Editing a nanobody against an SseB N-terminal domain-containing protein

The target was an SseB protein N-terminal domain-containing protein from Pseudonocardiaceae, possibly a single domain of it.

Target sequence: MAYVPATVVAEDVAFELRRTAEGGLALPAYSTLDDLVRCCGPRQRWVSVRTEGVAECARACGADVVLWDVALPEEAFR

Starting nanobody, numbered sequentially along the chain: QVQLVESGGGLVQAGGSLRLSCAASGSTSNIISMGWYRQAPGKQRELVAAINSLDVMIYADSVKGRFTISRDNAKNTVYLQMNSLKPGDTAVYYCNLRKRVGSDIERYWGQGTQVTVSS

Predicted complex (target, then binder):
Amino acid sequence: MAYVPATVVAEDVAFELRRTAEGGLALPAYSTLDDLVRCCGPRQRWVSVRTEGVAECARACGADVVLWDVALPEEAFR
Amino acid sequence: QVQLVESGGGLVQAGGSLRLSCAASGSTSNIISMGWYRQAPGKQRELVAAINSLDVMIYADSVKGRFTISRDNAKNTVYLQMNSLKPGDTAVYYCNLRKRVGSDIERYWGQGTQVTVSS
């Protein structure tokens, strides 16, 4: 399982993308819930997806890259 | 044009497990998501879990870590594995299907299956 920062409205999923230094979009993904909490804070909303499906999610939402287990700056924590 | 048939409900003691099934038939093209809602007496129907065409899974906060949604690889059937059941999980559980029809999204409901958790 992969854990992906997202907002859910009803059943609609909006992934929380991040800008890269080159101006593109990244999809953050986390290997465990503990890693997500450590990297994004305990109030980060998320969805789960099979690990092999993360790349397809990135393409579907227009992300240029997947970033695994990357910590957010603390000012970005919810 | 879509029929949903739930099964697997029943009476179970707190801490127990149940597995719900929902089979979809009819015009099942262009499915966006399938999932489970529940409604207890006097309360509004609430989302429990859903899975979309990318196999992205969402859960209500109250069931995270206890419930698991899954889909048959052949599609059109979803399951809800409910573990560590609590009396507060008592409700009628409804299967739900969303599909795209033209520019619109249509939503279909099953008849519901009762889940009762005794303390």

Every structure and effect described here came from computational prediction, and none was measured.

The first candidate was R98H+R107H, and predicted affinity fell sharply. Both CDR3 arginines had formed salt bridges with the target's E11, and R98 also paired with the target's D12. With histidines, the nanobody could not be placed reliably. Histidine is shorter and mostly uncharged at neutral pH, so this acidic loop probably needed the reach and charge of at least one arginine.

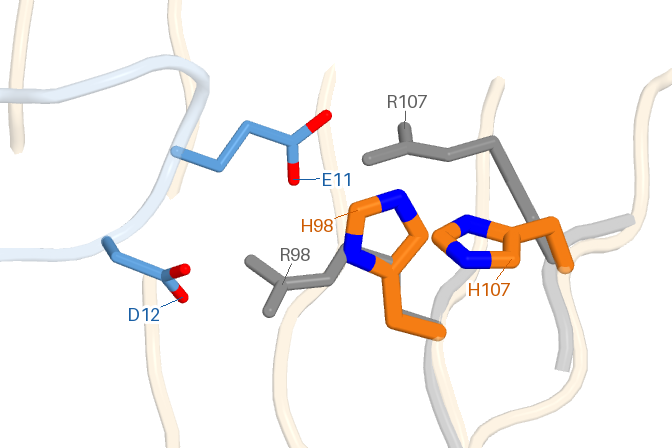
R98H+R107H is laid onto the earlier pose near target E11 and D12, with old side chains gray, new ones orange and target residues blue. The close-ups each come from a single predicted structure, whose polar contacts are dashed; the text goes by what most predictions agree on, which may be fewer bonds.

A50Y, in CDR2, was predicted to bind much worse than the incumbent, still the starting design. The alanine had packed against the target's E11, and the tyrosine version had no dependable binding pose. Several other binder side chains surrounded that glutamate, so there was likely no room for an aromatic ring.

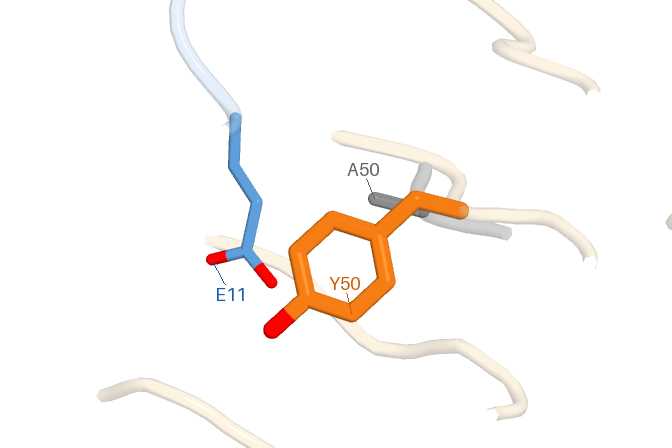
A50Y is shown with target E11.

With S33R in CDR1, the design underperformed badly in silico. The serine had hydrogen-bonded to the target's E11, and after the edit no convincing complex emerged. Arginine beside glutamate sounds attractive, but binder R98 and R107 already supplied positive charge there. Another long, charged side chain may have crowded or repelled them.

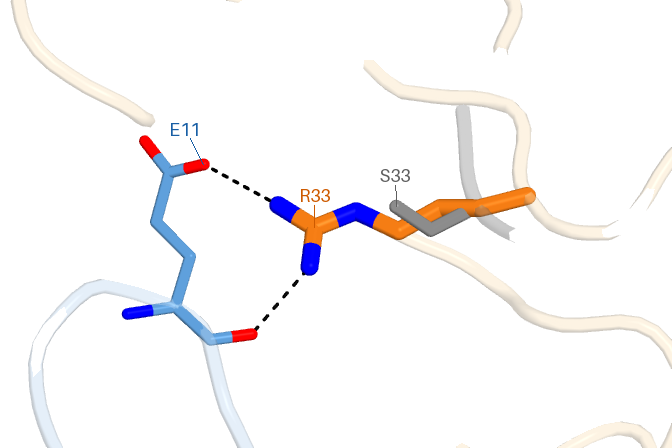
S33R is shown with target E11.

L54K+I58L was predicted to weaken binding greatly. In CDR2, L54 had rested against the target's helix at E56, while I58 packed on target V8, E11 and V47. The new pose was too uncertain to interpret. Lysine could have given up useful nonpolar contact, and leucine's different branching could have spoiled the fit, but the paired edits left the cause open.

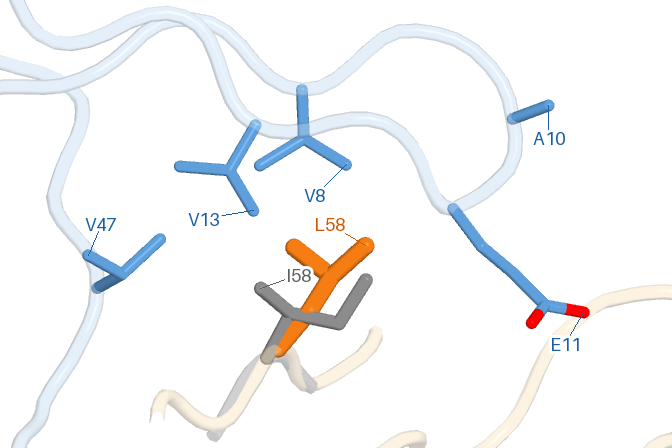
I58L is laid onto the earlier pose among target V8, A10, E11, V13 and V47.

Predicted affinity fell with D55Y. This CDR2 aspartate had made a salt bridge with the target's R50, and the tyrosine left the binding arrangement unresolved. Either the lost charge pair or the ring's bulk might have been responsible, and this candidate alone could not distinguish them.

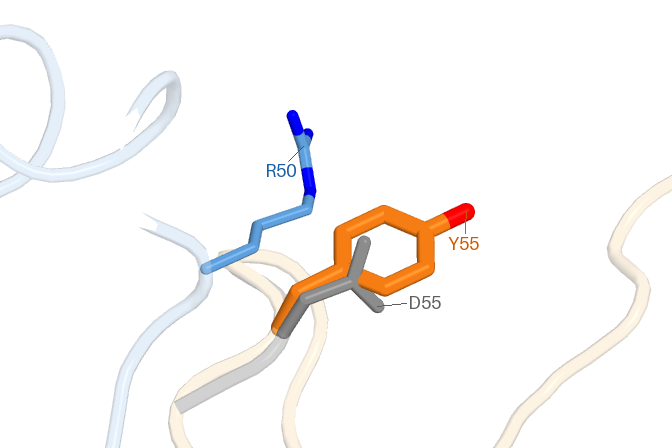
D55Y is shown with target R50.

D55R+Y59R was predicted to bind far worse. It put a positive charge where the aspartate had paired with the target's R50, and replaced a CDR2 tyrosine that only grazed the target's S48. No trustworthy pose resulted. Repulsion or crowding at position 55 was plausible, though Y59R could also have contributed.

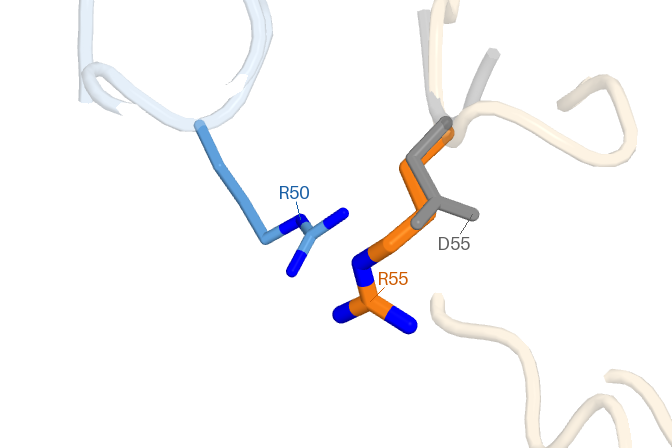
D55R is laid onto the earlier pose beside target R50.

D55G outperformed the starting design by a wide margin in silico and became the incumbent. The salt bridge to the target's R50 disappeared, and the glycine made only faint contact with target S48 and V49. That bridge was evidently dispensable, which made bulk the better explanation for D55Y. Glycine allows backbone angles that other residues resist, so it may have let CDR2 settle more comfortably against the target's strand.

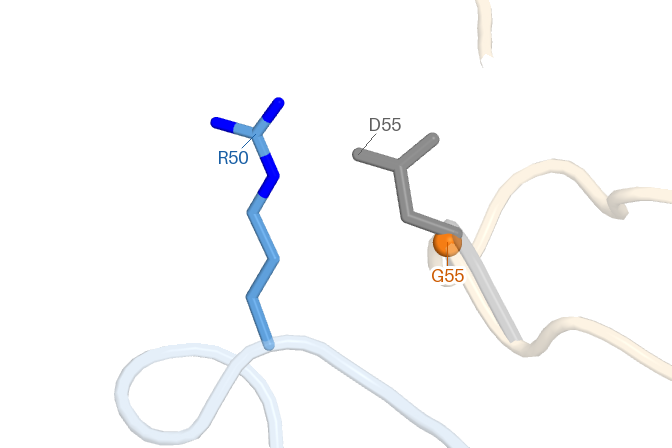
D55G is shown with target R50.

Adding M57T to the new incumbent made predicted affinity fall steeply. This CDR2 methionine had packed on target M1, S48 and V49, and its backbone hydrogen-bonded to the backbone of S48. The threonine version could not be positioned with confidence. Threonine can make the same backbone bond, so the likelier problem was trading a long, flexible, nonpolar side chain for a short, branched, polar one.

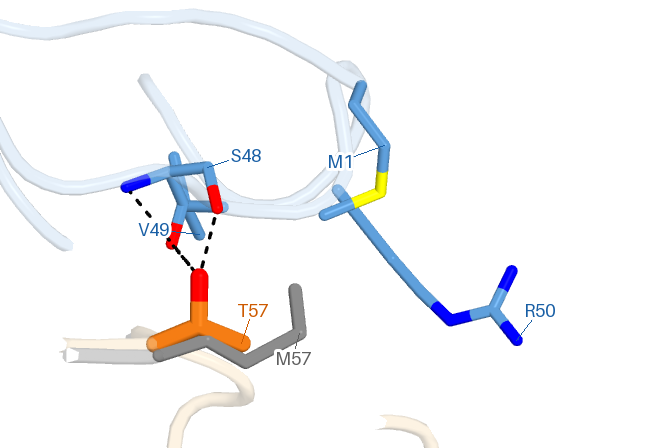
M57T is shown with target M1, S48, V49 and R50.

N52W, also in CDR2, was predicted to weaken binding severely. The asparagine had only brushed the target's V13, and tryptophan yielded no settled pose. A light contact need not mean spare room: the large ring may have collided with the target or disturbed the shape of CDR2.

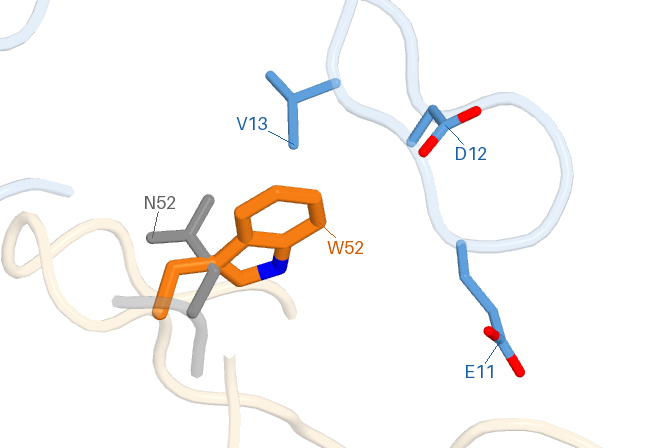
N52W is shown with target E11, D12 and V13.

I32K was predicted to bind better and took over as the incumbent. Neither residue at this CDR1 position held a steady contact with the target. Elsewhere, binder I58 gained packing on target V13 and lost it on V47, while binder V56 lost contact with V13. These shifts did not clearly explain the gain. Longer-range attraction between the lysine and the acidic loop carrying target D12 was one possibility.

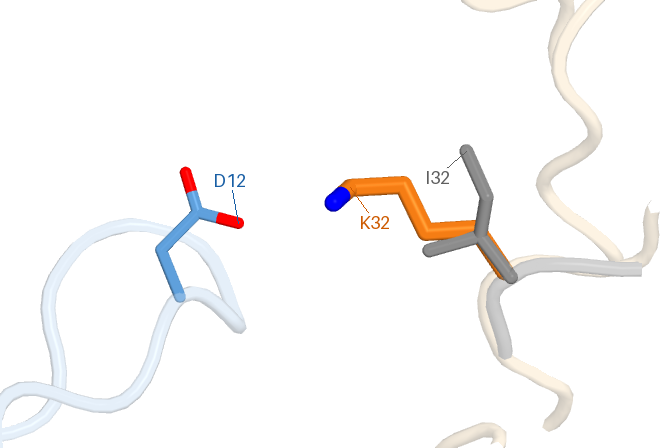
I32K is shown with target D12.

For G55S+I58L, predicted affinity fell a long way. The serine kept glycine's light contact with target S48 and V49 and also skimmed R50. The leucine kept isoleucine's packing on target V8, E11 and V13 and added V47. Since no contact was lost at either position, the contacts did not account for the drop. Serine may have restricted the loop, or leucine may have fitted less well, but neither edit was tested alone.

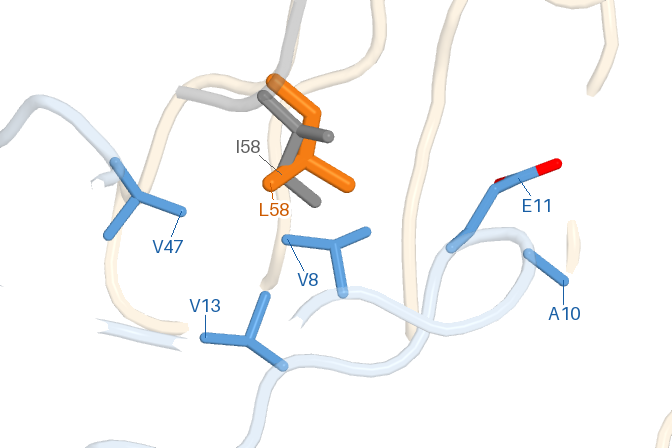
I58L is shown among target V8, A10, E11, V13 and V47.

S103G left predicted affinity essentially unchanged, and the incumbent stayed. This CDR3 position had no lasting contact with the target as serine or glycine. Extra flexibility away from the interface apparently mattered little.

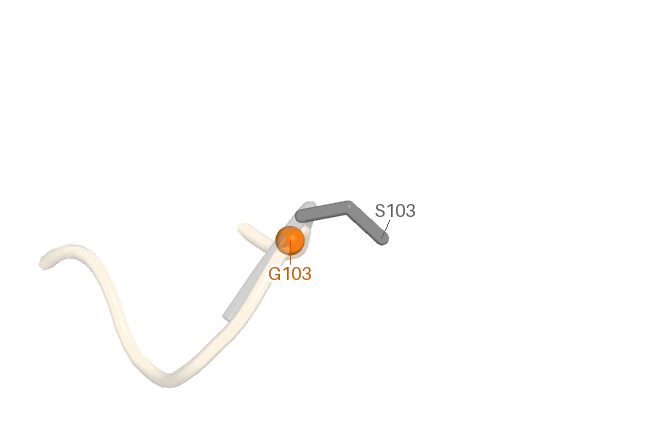
S103G is shown with no target residue close enough to draw.

K99R performed about as well as the incumbent in silico and was not kept. Although it sat beside R98 in CDR3, neither the lysine nor the arginine engaged the target consistently. The swap also preserved the positive charge, so little change was chemically reasonable.

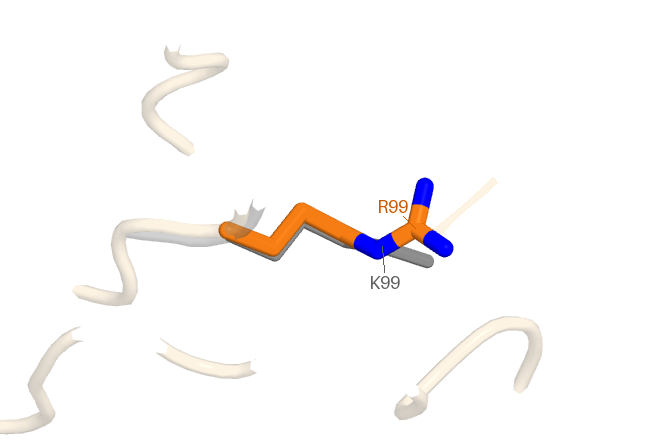
K99R is shown with no target residue near enough to draw.

I58F+E106V was predicted to strengthen binding, and both edits passed into the new incumbent. Phenylalanine retained the packing on target V8, E11 and V13 and extended it to V47. Binder V56 regained target V13, and binder R98 exchanged its salt bridge with target E11 for a hydrogen bond to that residue's backbone. Position 106, in CDR3, had no steady target contact before or after.

The ring may have filled the valine-lined patch better, although merely reaching V47 had not been enough in G55S+I58L. Removing a negative charge at 106 may also have eased the approach to the acidic loop. The credit could not be divided between the two edits.

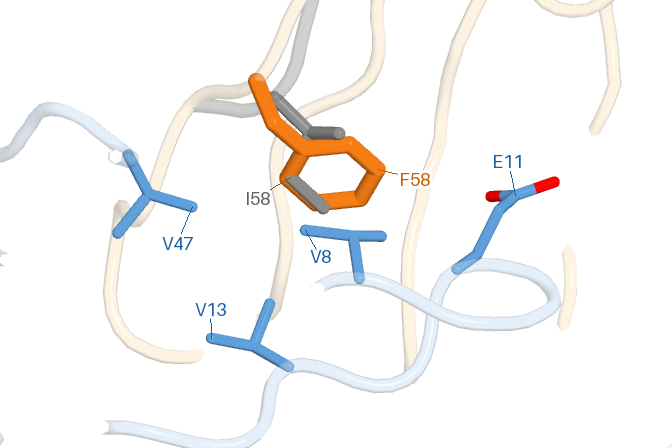
I58F is shown among target V8, E11, V13 and V47.

F58L+N96I underperformed heavily in silico. Leucine held on to target V8 and E11 but lost V13 and V47, while position 96 in CDR3 remained only marginally in touch with E11. The hydrogen bonds from binder S33 to E11 and from binder R98 to E11's backbone also vanished. Poorer filling of the patch, or a nonpolar residue disturbing the polar surroundings of E11, could each explain this. All three candidates with leucine at 58 had fared much worse, but each had carried a second edit.

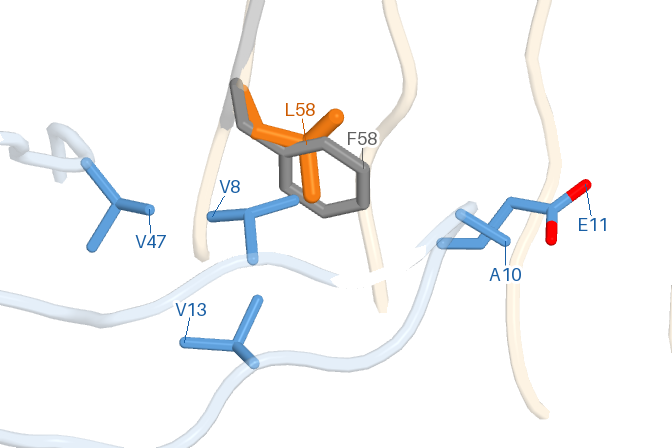
F58L is shown among target V8, A10, E11, V13 and V47.

S33L+Y59S was predicted to bind about as well as the incumbent, so it was not adopted. Leucine replaced the hydrogen bond to target E11 with packing, and serine at 59 lost the tyrosine's slight contact with target S48. Binder M57 gained packing on target S48, framework K64 gained a hydrogen bond to the backbone of target W46, and binder R98 recovered its salt bridge with E11. Meanwhile, framework Y37 and L47 stopped packing on E11, and binder V56 lost target V49.

These gains and losses may have cancelled. The serine's hydrogen bond seemed replaceable in this setting, suggesting that S33R had suffered more from arginine's length or charge than from losing that bond.

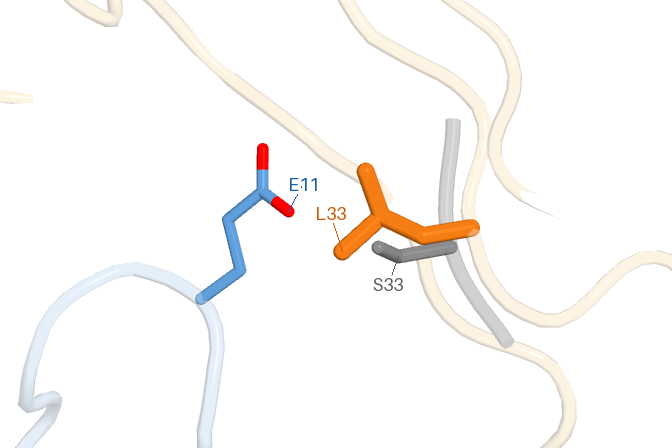
S33L is shown with target E11.

The best design overall carried I32K+D55G+I58F+E106V. It was predicted to bind far better than the starting nanobody, with a confidently modelled interface.

Final sequence: QVQLVESGGGLVQAGGSLRLSCAASGSTSNIKSMGWYRQAPGKQRELVAAINSLGVMFYADSVKGRFTISRDNAKNTVYLQMNSLKPGDTAVYYCNLRKRVGSDIVRYWGQGTQVTVSS

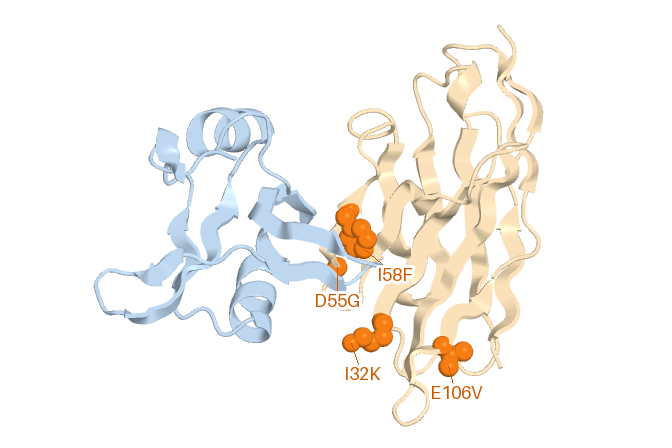
The whole final complex is shown with the target pale blue, the binder pale orange and the side chains that differ from the start as orange spheres.

For this target, the predictions favored a binder that enclosed E11 with polar and positive groups. In the final design, binder S33 and Y37 hydrogen-bonded to it, Y37 and L47 packed against it, and R107 formed a salt bridge, while R98 held its backbone and paired with target D12. The arginines looked worth keeping, as did the small alanine at binder position 50.

The predictions also favored nonpolar CDR2 side chains along the neighboring surface. Binder F58 covered target V8, E11, V13 and V47, and binder V56 lay on V13, V47 and V49. Binder M57 packed on target M1 and V49 while bonding backbone to backbone with S48. At the edges, binder L54 met target E56 and A60, and binder K64 met W46. Glycine at 55, the edit with the largest predicted gain, was preferred to a salt bridge with target R50. Lysine at 32 was favored without any steady contact, and valine at 106 only in company with F58.

The predictions argued against bulky residues at binder positions 50, 52 and 55, arginine at 33 and threonine at 57. With less certainty, because the edits came in pairs, they also disfavored histidine at 98 and 107, lysine at 54, arginine or serine at 55, leucine at 58, arginine at 59 and isoleucine at 96.